# A minibinder against a viral sulfotransferase domain

The target was a sulfotransferase domain-containing protein from a viral metagenome. Its binding site combined helices and loops, with nonpolar patches among charged side chains.

Target sequence: MYTQFVCLSGLPRSGSTLLSAILSQNPLIHAEGNSAVCQLMWDTYNSCTINAKEQLAANNKQSIVGEFIKQIPDVYYKNKSATETIIVDKCRSWTIPSNIEILRKFIDANIKIIVLERSVLEVMSSFVKLYSDNNVDGVSVQKRLLEYNSEPIMRSVVGLNWAKQNNQTNTFLFINYNELINQTESTIAKIYTFCGWTPFKHDFNNVTIKYPENDEVYGIKGQHEIRPRVNKRQYTVSLTKETVDTCLMCDKLLSNTTLLPPGLCIPIPANGPTHIS

Starting binder, 64 residues in three helices: MLTKEQLEMIEKIAKLFGRAAVFLLSESDYTKKHGLSEDELFEYYANNAKSILTDEAEEAAKSN

All structures and binding outcomes here were predicted rather than measured. Labels such as Y148 denote target residues unless assigned to the binder, and "position" always refers to the binder.

## 1. L to V at position 24

This first-helix leucine rested against I96 and V158. Carrying valine, the binder was predicted to bind worse than the starting design. No reliable pose emerged, leaving the cause uncertain.

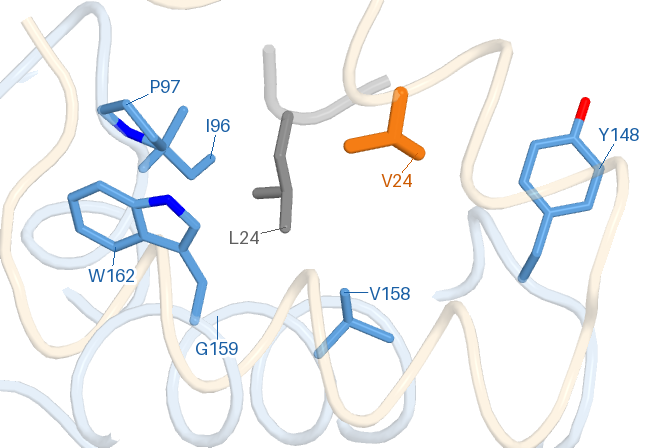
L to V at position 24, overlaid on the earlier pose near I96 and V158, with the old side chain gray, the new orange and target residues blue. Each close-up shows one of several predicted models, with close polar atoms joined by dashes; the text goes by what most predictions agree on, which may be fewer bonds.

## 2. A to I at position 20

The first-helix alanine touched V158. Predicted affinity with isoleucine showed no real departure from the starting design, which remained the current lead. The larger side chain also reached Y148 and M154, suggesting room for bulk but little reward.

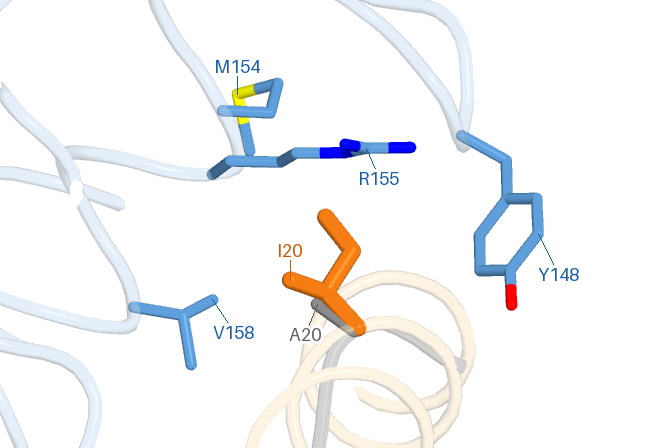
A to I at position 20, beside Y148, M154 and V158.

## 3. D to G at position 29 and Y to F at position 44

The loop aspartate lay near the similarly charged E101, while the third-helix tyrosine touched P261 and L264. In the computational screen, the pair was predicted to strengthen binding greatly, and this variant became the current lead.

Glycine made no steady contact, phenylalanine met L260 and P261, and binder K33 gained a salt bridge to E101. Relief of charge repulsion was plausible, although this comparison could not separate the mutations.

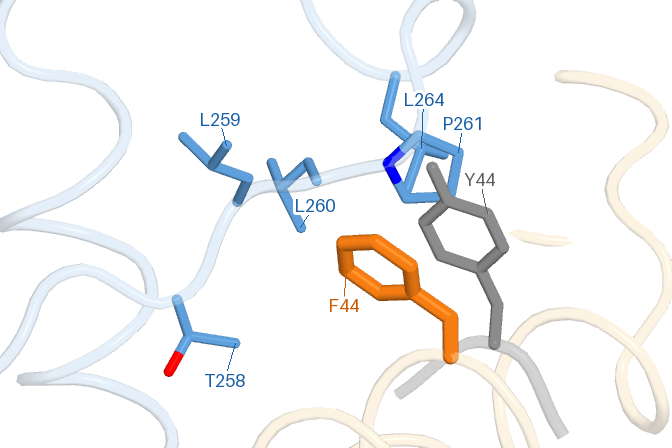
Y to F at position 44, beside L260, P261 and L264.

## 4. F to V at position 17 and Y to W at position 30

The first-helix phenylalanine contacted V158, N161 and L253. The second-helix tyrosine touched P97, E101 and L264, hydrogen-bonding to the L264 backbone. Versus the current lead, modelled binding was far worse. No dependable pose remained, and either lost packing at position 17 or crowding at position 30 could have been responsible.

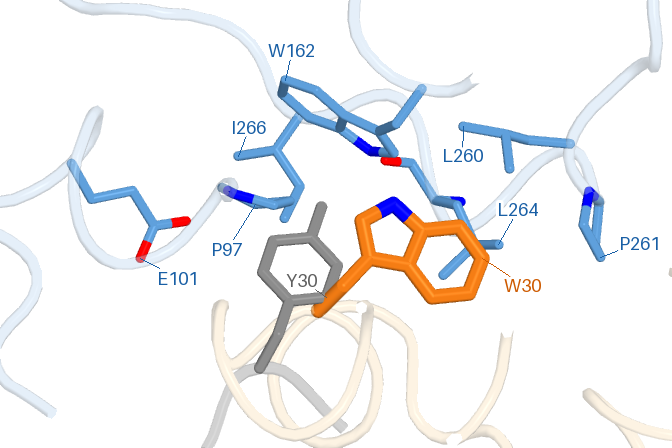
Y to W at position 30, overlaid on the earlier pose near P97, E101 and L264.

## 5. L to I at position 16 and N to D at position 48

The first-helix leucine lay against Y148 and M154, and the third-helix asparagine grazed T258 and L259. Carrying both mutations, the binder was expected to bind worse than the current lead. Isoleucine kept only Y148, while aspartate brushed Q165 and T258. Losing M154, adding a charge, or both may have mattered.

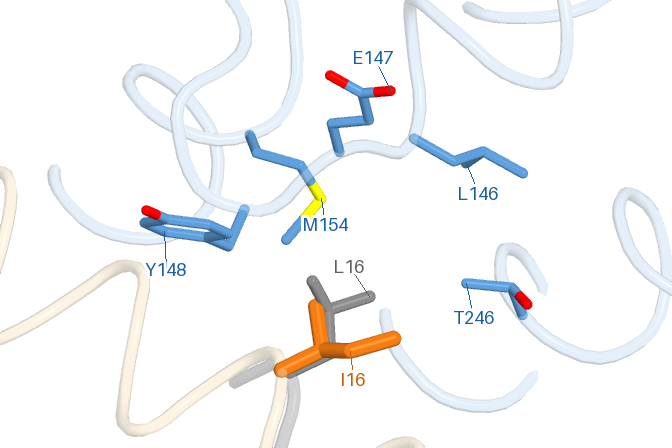
L to I at position 16, beside Y148 and M154.

## 6. F to L at position 23

This first-helix ring touched Y148 and N149. Computed affinity with leucine was about level with the current lead, which stayed in place. Leucine kept both contacts, so aromaticity appeared dispensable here.

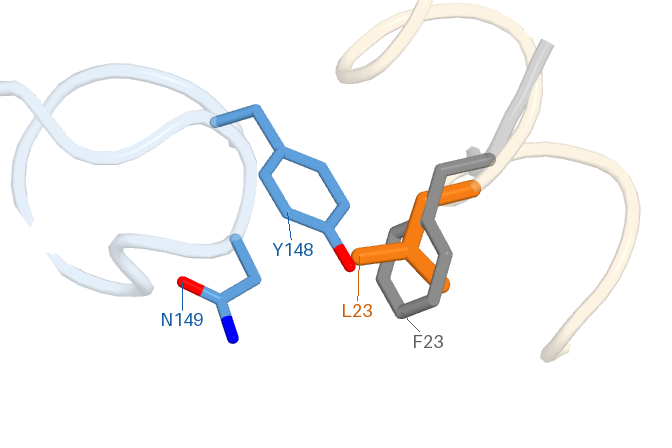
F to L at position 23, beside Y148 and N149.

## 7. F to Y at position 44

The phenylalanine sat against L260 and P261. Restoring tyrosine was predicted to strengthen binding, and this variant became the current lead.

Tyrosine only grazed Q165 and L260, so contacts did not explain the gain. The current lead now differed from the start only by glycine at position 29, pointing to that mutation as the source of the earlier improvement.

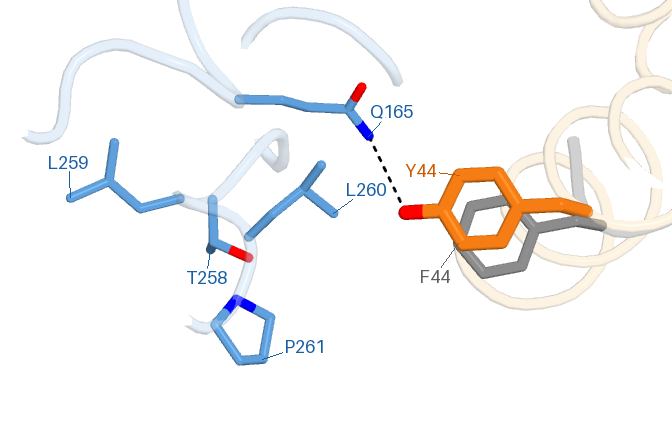
F to Y at position 44, beside Q165, L260 and P261.

## 8. R to Y at position 19

The first-helix arginine leaned on Y148. Versus the current lead, the tyrosine variant was predicted to bind far worse. Contact with Y148 persisted, so the loss may have reflected chemistry, since a positively charged side chain can attract an aromatic face.

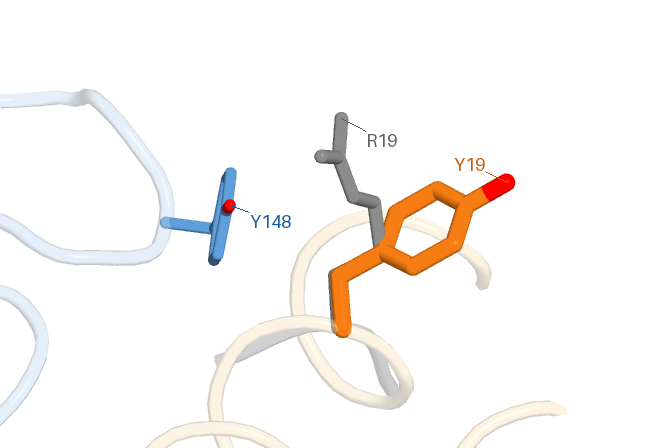
R to Y at position 19, beside Y148.

## 9. N to T at position 48

The asparagine had no lasting target contact in the current lead. Carrying threonine, the binder had weaker predicted binding. Threonine reached L260, and binder M9 and I10 gained contacts with D245 and M249 respectively, leaving the decline unexplained.

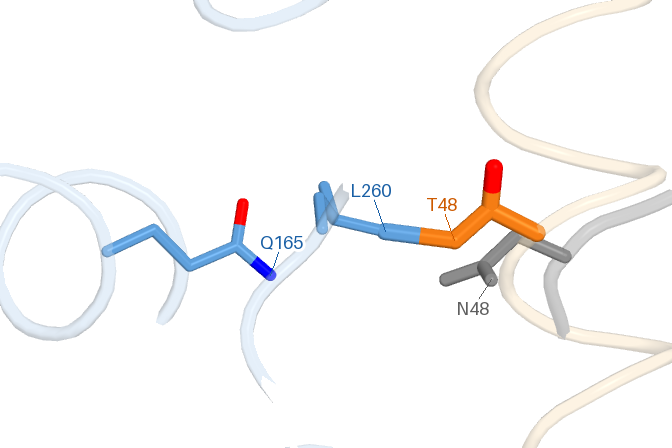
N to T at position 48, beside Q165 and L260.

## 10. E to G at position 27 and S to G at position 28

At the end of the first helix, glutamate formed a salt bridge with R155 and serine hydrogen-bonded to S98. Predicted affinity with two glycines fell far below that of the current lead. Both interactions vanished and the pose shifted. Lost polar pairing and a more flexible helix were both plausible causes.

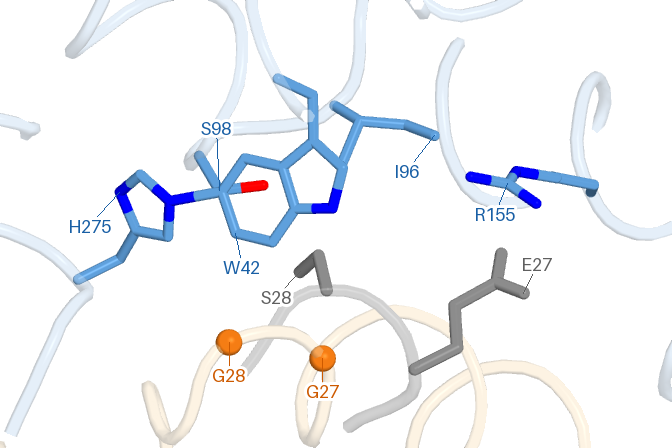
E to G at position 27 and S to G at position 28, beside W42, S98 and R155.

## 11. H to K at position 34

This second-helix histidine hydrogen-bonded to E101 and touched P267. In the screen, lysine was predicted to weaken binding sharply. It found no steady partner and the binder shifted, suggesting that positive charge could not replace histidine's hydrogen-bond geometry.

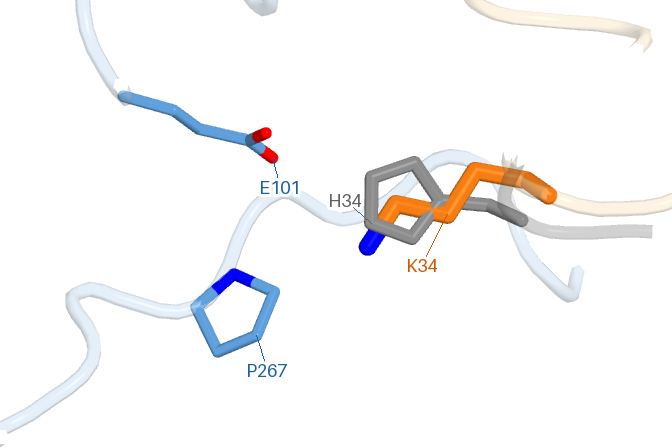
H to K at position 34, beside E101 and P267.

## 12. E to Y at position 27

The glutamate paired with R155. Versus the current lead, tyrosine gave far worse modelled binding. It only skimmed R155 and I276 in an altered pose, supporting a role for the salt bridge.

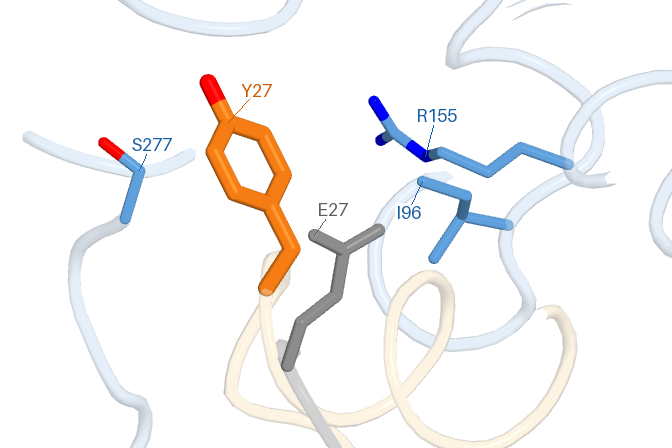
E to Y at position 27, beside I96 and R155.

## 13. A to P at position 21

The alanine faced V158 from within the first helix. Carrying proline, the binder was predicted to bind far worse than the current lead. It could not be placed confidently, perhaps because proline, lacking a backbone amide hydrogen, disrupted the helix.

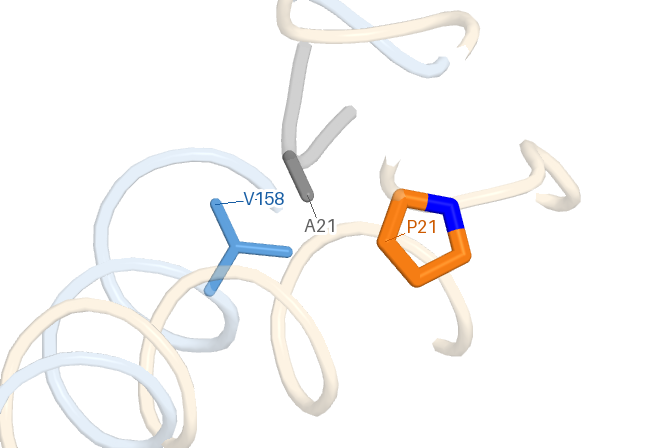
A to P at position 21, overlaid on the earlier pose near V158.

## 14. R to V at position 19 and A to V at position 21

Arginine touched Y148 and alanine touched V158. Computed affinity with two valines declined steeply from the current lead, and no trustworthy pose emerged. Losing arginine or placing β-branched residues in the helix could each have contributed.

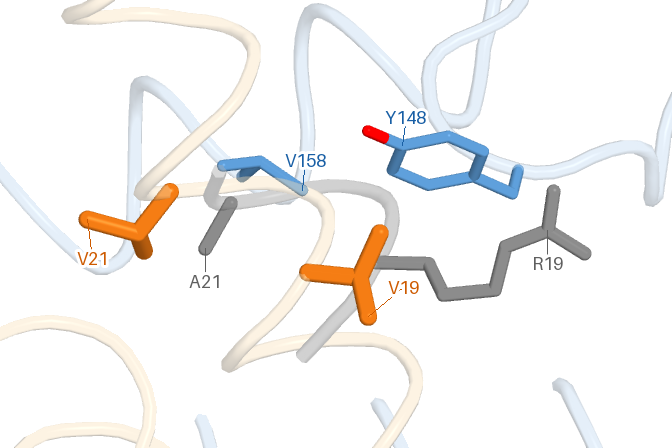
R to V at position 19 and A to V at position 21, beside Y148 and V158.

## 15. A to M at position 21 and Y to F at position 44

Alanine contacted V158, while tyrosine brushed Q165 and L260. The pair was predicted to leave binding roughly unchanged and was not retained. Methionine reached V158 and N161, and phenylalanine met L260 and P261. Given variant 7, methionine may have offset a cost of phenylalanine, but it was not tested alone.

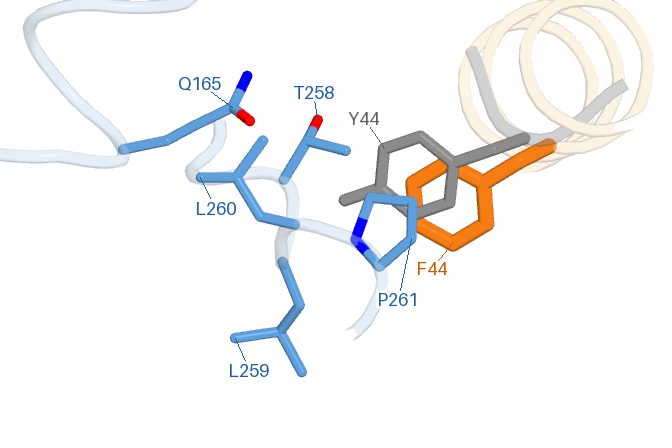
Y to F at position 44, beside Q165, L260 and P261.

## 16. R to W at position 19

The arginine lay against Y148. Versus the current lead, tryptophan was expected to bind far worse. No reliable pose was found, and as with tyrosine, a neutral ring seemed a poor substitute for the flexible cation.

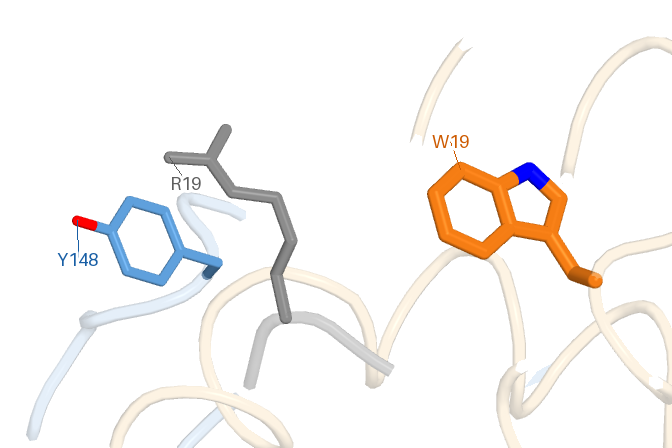
R to W at position 19, overlaid on the earlier pose near Y148.

## 17. I to V at position 13 and L to V at position 24

In the first helix, isoleucine touched T246 and M249, and leucine touched I96, R155 and V158. Carrying both valines, the binder was predicted to bind better and became the current lead.

Both positions kept their partners, while binder M9 gained E242, D245 and T246, perhaps through closer seating of the helix. Valine at position 24 had fared worse in variant 1, so its effect may have depended on position 13 or 29. Neither mutation could be credited alone.

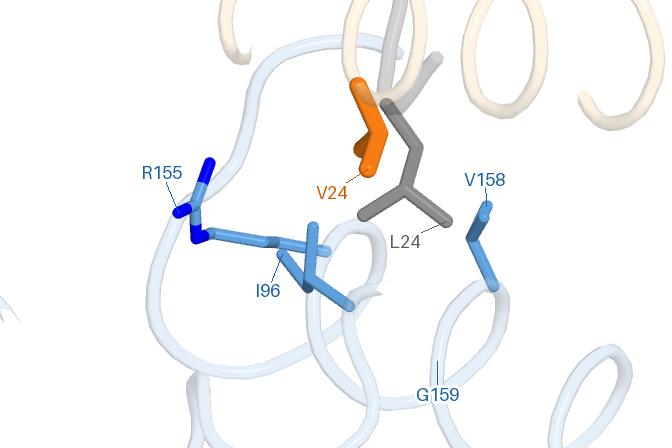
L to V at position 24, beside I96, R155 and V158.

## What the target favored

Variant 17 was the best overall, with a confidently modelled interface and far better predicted binding than the start. It carried I to V at position 13, L to V at position 24 and D to G at position 29.

Final sequence: MLTKEQLEMIEKVAKLFGRAAVFVLSESGYTKKHGLSEDELFEYYANNAKSILTDEAEEAAKSN

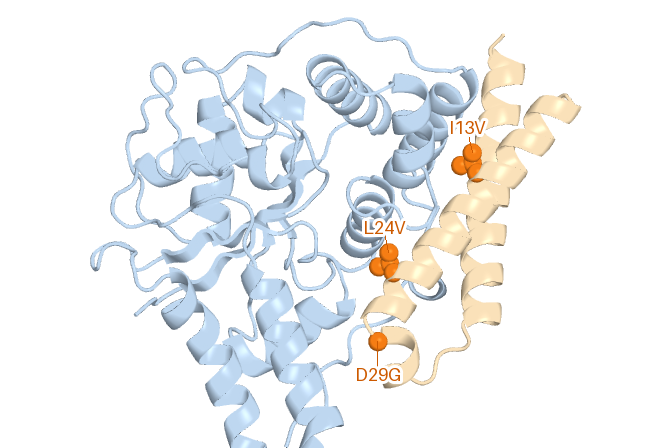
The final complex, with the target pale blue, the binder pale orange and side chains differing from the start as orange spheres.

The predictions favored a largely nonpolar first-helix face: valines together at positions 13 and 24, leucine at position 16 against Y148 and M154, and phenylalanine at position 17 against V157, N161 and L253, although the last two were changed only in pairs. Position 20 tolerated isoleucine, and position 23 leucine. Nonpolar positions 49, 52 and 53 covered L253 but were never varied.

Around this face, the predictions favored arginine at position 19 beside Y148, glutamate at position 27 opposite R155, and histidine at position 34 bonded to E101, with serine retained at position 28 beside S98. Tyrosine at position 44 and asparagine at position 48 were preferred despite scant contact. The models disfavored an acid at position 29 near E101, aromatic replacements at positions 19 and 27, and proline or paired glycines in the first helix. Extra contacts alone did not ensure better predicted binding.